Student: How does a binder grip a sheet where exposed tryptophan, methionine and valine lie among acidic side chains? That is the problem posed by this site on a DUF3024 family protein from Actinomycetota.

The target sequence is: MQVERRIDLDNLDLDQAALLVDQRRRRWSAAGITVARITWMDAHDGWPRPLYENRRLVRRPMSLGLELDGTGGSAWIVLYAGGWADVDLMVGDADPVAEYVEPATVAEFGPLLDRVSDRL

The starting nanobody is: QVQLQESGGGLVQPGGSLRLSCAASGFTIGDYFMSWVRQAPGEGREWVSSISARSGKTFYAKSVKGRFTIARDNVKNTLYLLMDSLKSDDTAVYYCAKSQGFKPSELDSWGQGTQVTVSS

A model of the two together, with the target as the first chain:
Amino acid sequence: MQVERRIDLDNLDLDQAALLVDQRRRRWSAAGITVARITWMDAHDGWPRPLYENRRLVRRPMSLGLELDGTGGSAWIVLYAGGWADVDLMVGDADPVAEYVEPATVAEFGPLLDRVSDRL
Amino acid sequence: QVQLQESGGGLVQPGGSLRLSCAASGFTIGDYFMSWVRQAPGEGREWVSSISARSGKTFYAKSVKGRFTIARDNVKNTLYLLMDSLKSDDTAVYYCAKSQGFKPSELDSWGQGTQVTVSS
Repeated sequence: MQVERRIDLDNLDLDQAALLVDQRRRRWSAAGITVARITWMDAHDGWPRPLYENRRLVRRPMSLGLELDGTGGSAWIVLYAGGWADVDLMVGDADPVAEYVEPATVAEFGPLLDRVSDRL
Repeated sequence: QVQLQESGGGLVQPGGSLRLSCAASGFTIGDYFMSWVRQAPGEGREWVSSISARSGKTFYAKSVKGRFTIARDNVKNTLYLLMDSLKSDDTAVYYCAKSQGFKPSELDSWGQGTQVTVSS
């Protein structure tokens, strides 16, 4: 059973975080990495919160989710407005890996994206 | 009212084959990361195989790679595990599991399991 975290929706601007993803699409594509899915959760929804792929359906984004598919594996990143991210990796024949990180600013999400994508 | 129902287990000789099925209801199977896990008597749960949301990328544990195939039928809303070249070490209860969302971690639902017994 997972305990739902209290989220400061004003900490990280997830629309700016999505721009960092868009800025990387061409370089990722040239390296064989595709953005398989981008998702949003809306803070106005009750539990269980649906995943939206259309940002326009979301009034107050609470998370930005990303699936990256590369030649060596796949990664899933969920950035929460409150200032943390969950990262899941499936690379090669290794067991699945889950990591927790706390980007202090939206700008720190960029290096996180780079570090994760380098493993693919 | 998410429900997962595994079937297709049974008693089989070493070297034999089985197809496990997992019928899903209450959600669209292709929107979620889906997994097979197994549990032998007196042991913890062991991850076996997974298939990613939408793109359908497949992942296998070392112990089953080359012998097992995970497959998804989005029309029937059913997950499969095709097991070939079965060994006594494959004896376990096999569970189909749904993640909370599109990523591997945070499993939130699984069925009652189906028994696979490989005996000489």

Tutor: It has to cover the greasy surface while leaving the charges with water or a polar partner. All structures here are computed rather than measured, as is every verdict on whether binding rises, falls or holds. Numbering runs sequentially along each chain, not by an antibody scheme.

In the starting model, binder F33 in CDR1, F59 in CDR2, and F102 and P104 in CDR3 gather around target W76. Binder S105 hydrogen-bonds to target D88. From the framework, W47 rests on target M90 and P96, and K65 forms a salt bridge with target D93.

Student: What happens to the binder with S52T, F102L and E106G?

Tutor: Predicted binding is greatly reduced. Binder F102 lay against target G65, L66, E67, W76 and V78, S52 grazed target E67 and W76, and E106 sat near the like charge of target D86. The variant cannot be placed reliably. Leucine may cover the sheet less well than a flat ring, but its effect is not isolated.

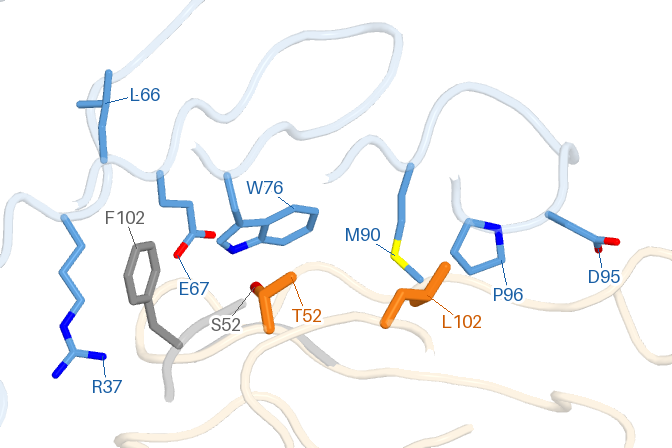
F102L and S52T near target E67, W76 and M90, with old side chains gray, new ones orange and target residues blue. The close-ups each come from a single predicted structure, whose polar contacts are dashed; some don't hold up in repeat predictions, and the text doesn't count them.

Student: And S50L with S105D?

Tutor: This variant is far inferior to the start by the score, and its binding position is uncertain. Binder S50 in CDR2 only brushed target M90, while S105 bonded to target D88. Aspartate could repel that carboxylate, and leucine could crowd its surroundings.

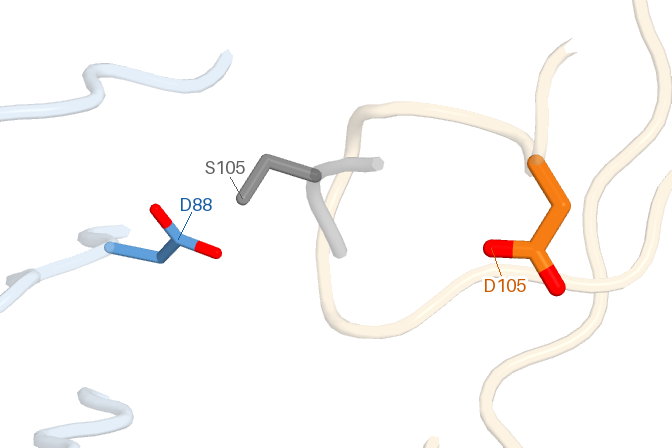
S105D beside target D88.

Student: What about K57R with F102S?

Tutor: Predicted binding is reduced. In CDR2, K57 hydrogen-bonded to target S74 and the backbone of G70 and G73. Arginine loses the G73 bond but adds a salt bridge to target D69. Binder S102 keeps the backbone bond to target W76 and bonds to E67, yet the ring's broad packing is gone, which plausibly outweighs those gains.

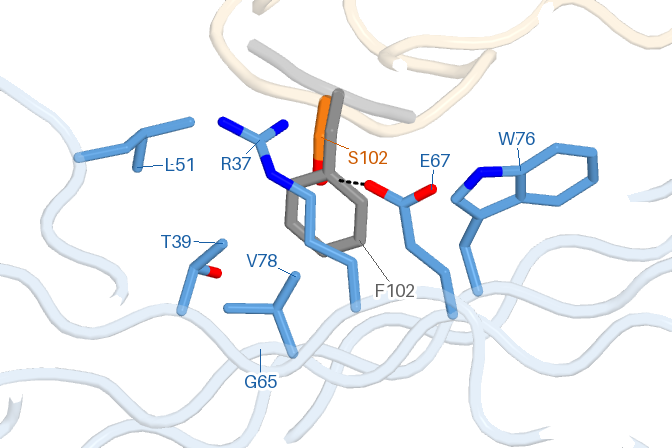
F102S among target G65, E67, W76 and V78.

Student: How do F33W, R54Y and E106A fare?

Tutor: They are far inferior by the score, with no dependable model of the complex. Binder F33 fitted against target W76 and M90, where tryptophan may be too large. Tyrosine also cannot reproduce the salt bridge from R54, in CDR2, to target E53.

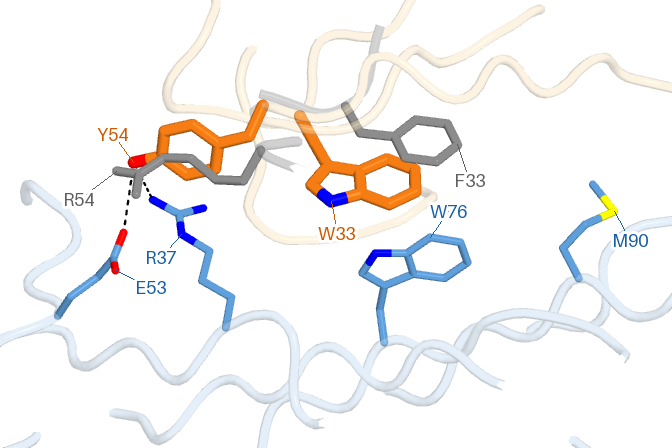
R54Y and F33W with target R37, E53, W76 and M90.

Student: What does K57R do alongside G101P?

Tutor: Predicted binding is improved, making this the best design so far. Binder R57 bridges to target D69 while keeping lysine's bonds to G70, G73 and S74. In CDR3, G101 skimmed target L51, and proline lightly touches R37 and W76 too. Binder F102 gains target T39 but loses its backbone bond to W76. Arginine's broad charged group may suit this loop edge, and proline may stiffen CDR3, but neither earns sole credit.

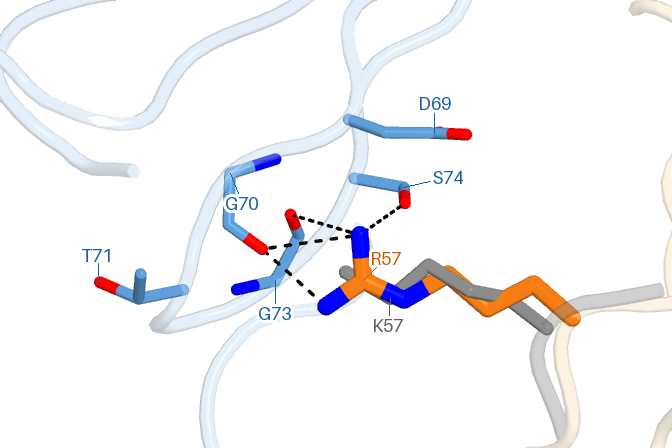
K57R beside target D69, G70, G73 and S74.

Student: From that design, what about R57K with S105D?

Tutor: Predicted binding drops sharply, and no reliable arrangement emerges. The variant removes the arginine that paired with target D69 and again sets an acid by target D88. Since lysine served in the starting complex, I suspect S105D more.

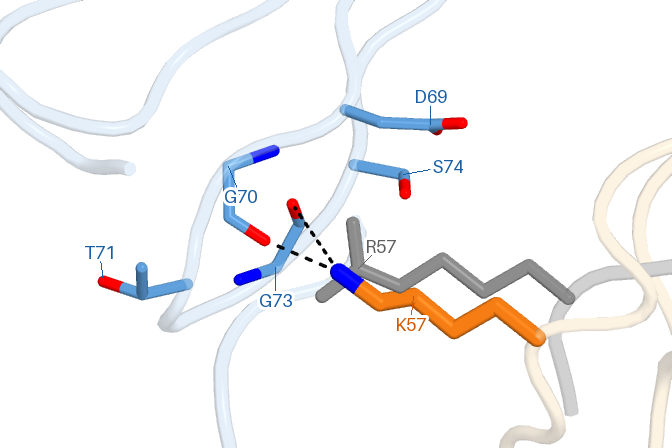
R57K near target D69, G70, G73 and S74.

Student: And R54W, F59I and P104M?

Tutor: That combination is far inferior by the score. Binder F59 lay on target S74, W76 and M90, and P104 on target W76, D88 and P96. Replacing both rings may spoil the fit around W76, though the new contacts are too uncertain to read.

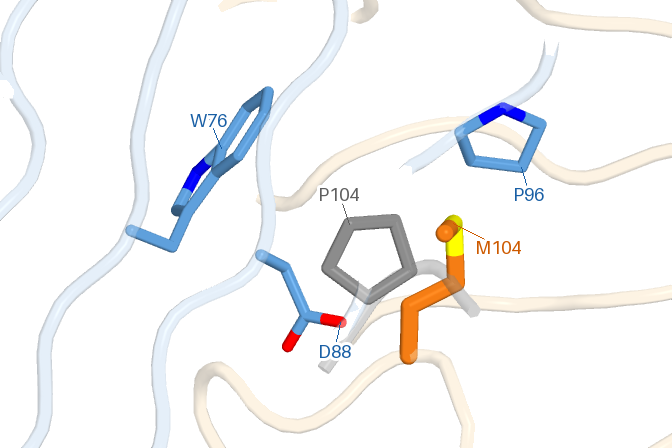
P104M among target W76, D88 and P96.

Student: What comes of A53S with R54G?

Tutor: Predicted binding is essentially unchanged, so neither is kept. In CDR2, serine hydrogen-bonds to target R37, which alanine hardly reached. Glycine gives up the salt bridge to target E53 and the packing on R37, but also removes a positive charge beside R37. These effects may cancel.

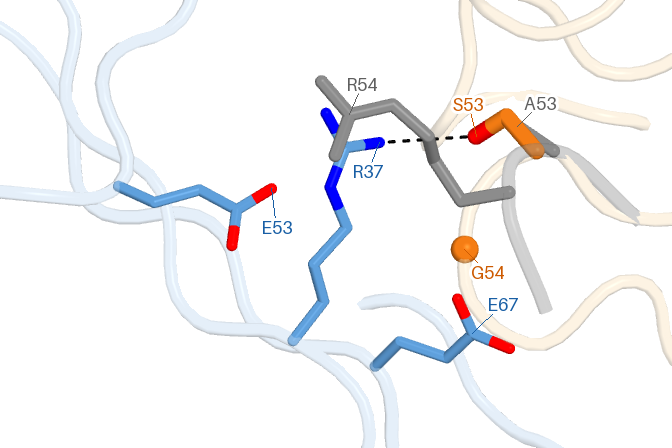
R54G and A53S near target R37, E53 and E67.

Student: How about S52I, R54D and P101F?

Tutor: By the score this is far inferior, and the binder finds no convincing placement. Its S52 and P101 made only glancing contacts, both including target W76. Larger side chains might not fit there, and aspartate could repel target E53.

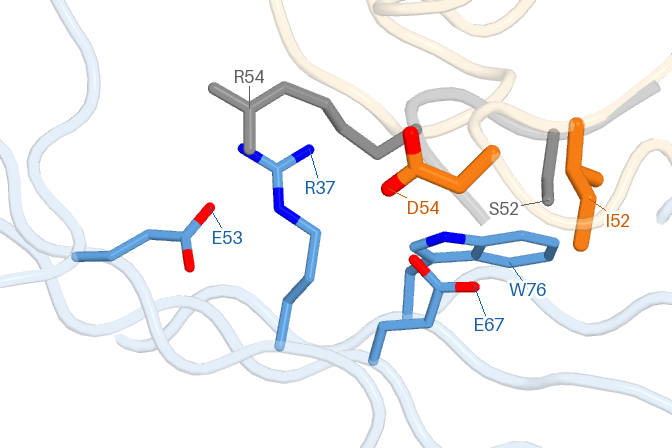
R54D and S52I with target R37, E53, E67 and W76.

Student: What about K103R and L107Y in CDR3?

Tutor: The variant is superior by the score, and both join R57 and P101 in the best design so far. Binder K103 formed a salt bridge with target D86, whereas arginine reaches both D86 and D88. Its wider charged group may explain the gain. Position 107 has no persistent target contact either way, though tyrosine could act indirectly.

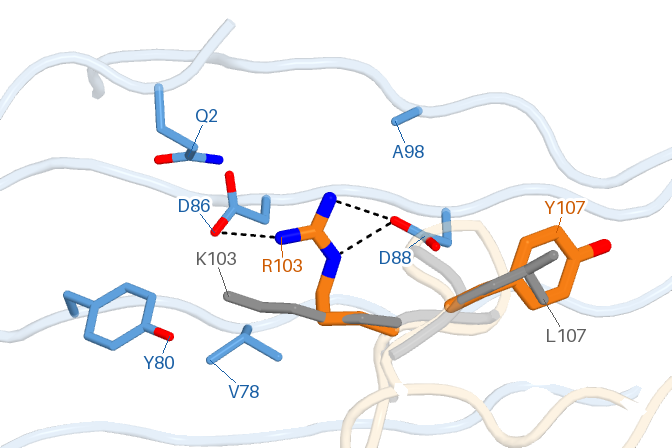
K103R and L107Y with target V78, Y80, D86 and D88.

Student: And R54D with P101E?

Tutor: Predicted binding is reduced by a wide margin. Binder E101 gains a salt bridge to target R37 and packs against L51, but D54 loses arginine's contacts with target R37 and E53. Binder P104 and S105 also leave target P96. A new salt bridge need not pay for losses elsewhere.

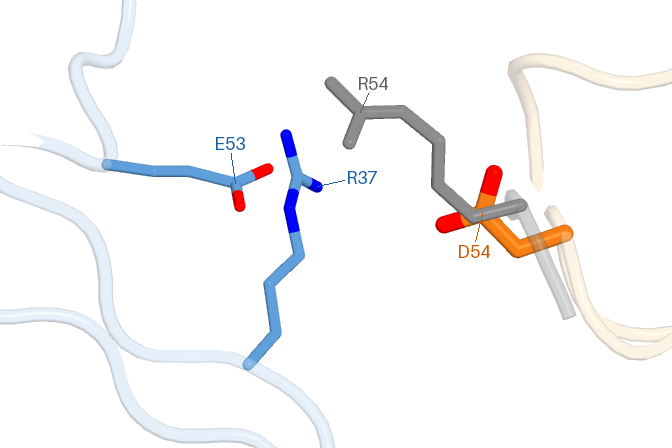
R54D near target R37 and E53.

Student: What if R57K and R103K restore both lysines?

Tutor: The result is inferior by the score. Binder K57 loses the bridge to target D69 and the bonds to G73 and S74, while K103 holds target D86 but not D88. Binder F59 also slips off target W76. The thinner polar network probably matters, though the replacements are not separated.

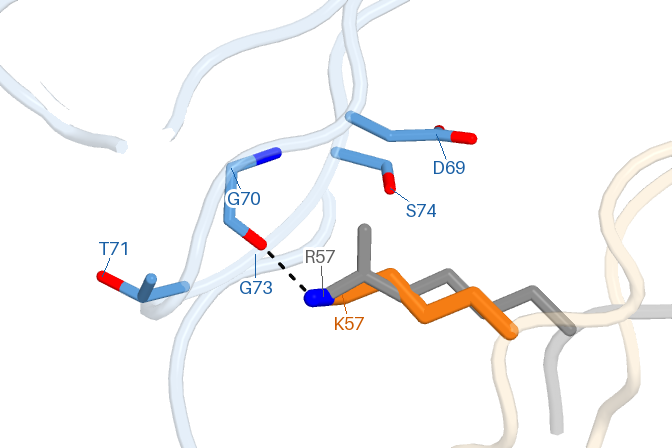
R57K with target D69, G70, G73 and S74.

Student: And R57K and R103K together with S105R?

Tutor: Predicted binding is greatly reduced against the best design so far. The lysines again lack the bridges to target D69 and D88. Binder R105 rests on target P96 and A98, without serine's side-chain and backbone bonds to D88. As the lysines alone cost less, this points to a role for the small serine.

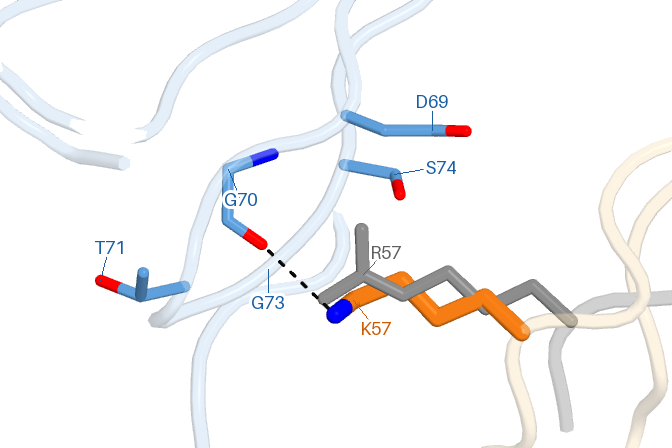
R57K beside target D69, G70, T71 and G73.

Student: What do F33D and R103I give?

Tutor: A far inferior variant by the score, with no trustworthy complex. Aspartate puts a charge where binder F33 covered target W76 and M90, and isoleucine cannot pair with target D86 or D88. Either could be costly.

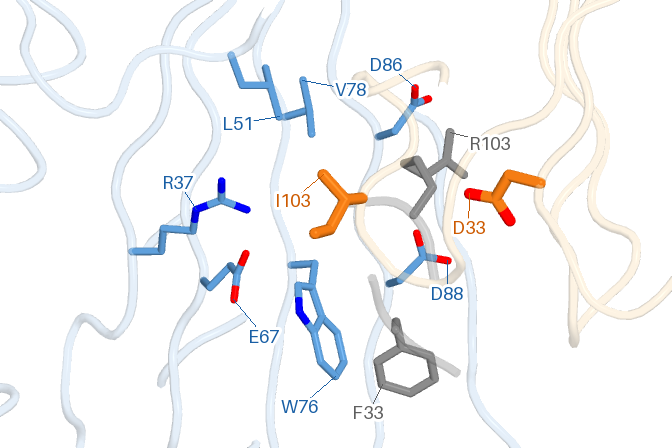
R103I and F33D with target W76, V78, D86 and D88.

Student: How about F102H with P104R?

Tutor: Predicted binding falls steeply, leaving the geometry unresolved. Binder F102 filled a broad patch including target L51, W76 and V78, for which histidine may be too polar. Arginine may not fit where the compact P104 met target W76, D88 and P96.

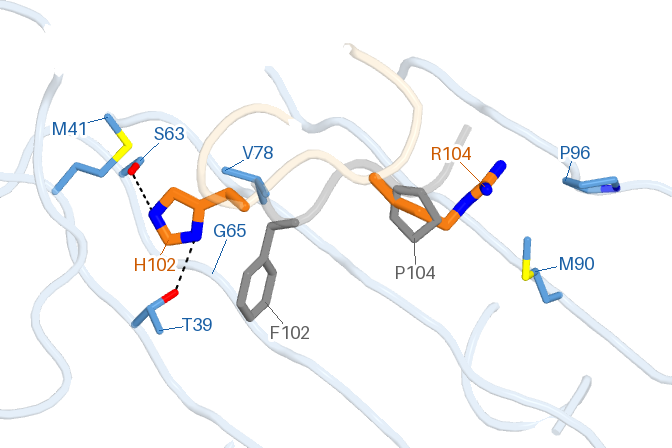
F102H and P104R near target T39, G65, V78, M90 and P96.

Student: And A53W, R54E and P104R?

Tutor: This too is far inferior by the score and cannot be positioned with confidence. Binder A53 only skimmed target R37, so tryptophan adds much bulk there. Glutamate reverses the charge that paired with target E53, and the proline against target W76 is again removed. Their shares of the loss are unknown.

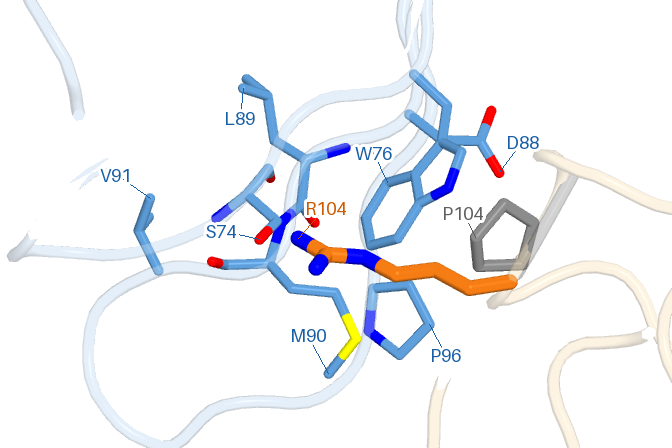
P104R among target W76, D88, M90 and P96.

Student: What about S52T, S55T and R103K?

Tutor: Predicted binding is improved, and all three are carried forward. In CDR2, T52 packs against target W76, where serine only grazed E67. Binder S55 had no lasting contact, but T55 rests on target R37 and hydrogen-bonds to E67. Binder K103 gives up the bridges to target D86 and D88, so the threonines plausibly supply the gain, adding methyl groups while keeping hydroxyls. S52T also accompanied F102L and E106G earlier, a reminder that a combined loss does not condemn each replacement.

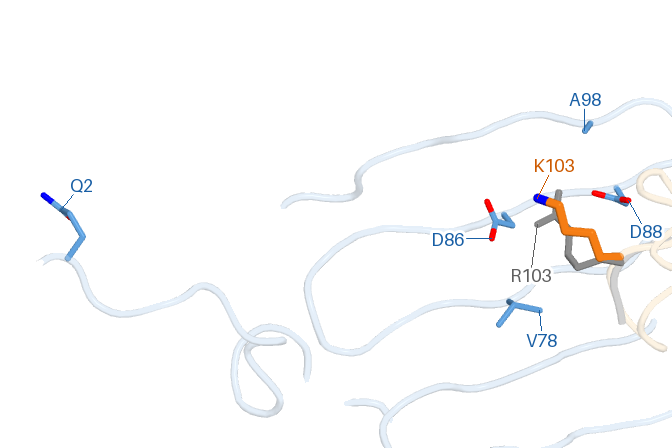
R103K near target V78, D86 and D88.

Student: Which design is best overall?

Tutor: That last variant, which is far superior to the start by the score and has a confidently predicted interface. It carries S52T, S55T, K57R, G101P and L107Y.

Its sequence is: QVQLQESGGGLVQPGGSLRLSCAASGFTIGDYFMSWVRQAPGEGREWVSSITARTGRTFYAKSVKGRFTIARDNVKNTLYLLMDSLKSDDTAVYYCAKSQPFKPSEYDSWGQGTQVTVSS

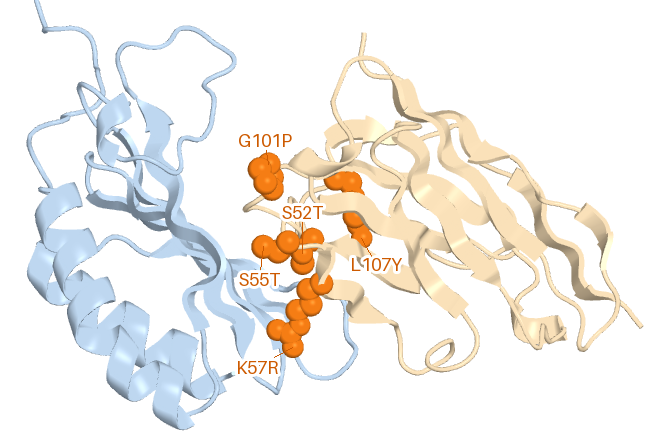
The whole final complex, with the target pale blue, the binder pale orange and side chains that differ from the start as orange spheres.

Student: So what does this target want from a binder?

Tutor: The predictions favor a close nonpolar cover over target W76 and M90: phenylalanines at binder 33, 59 and 102, a compact proline at 104, and framework W47 alongside. Around it they favor well-placed polar groups, namely arginine at 57 for target D69 and the neighboring backbone, serine at 105 for target D88, and threonines at 52 and 55 for target W76, R37 and E67. Binder K65 keeps its bridge to target D93. Binder P101 and Y107 arrived with other replacements, so their own value is uncertain, and arginine at 103 is not essential.

They disfavor an acid or a long arginine at binder 105, and variants that replace the central rings. Position 54 tolerates glycine alongside A53S, but variants with acidic or aromatic residues there all fare badly. Because replacements came in combinations, these remain inferences, and their common thread is to preserve the nonpolar center and make modest changes at its rim.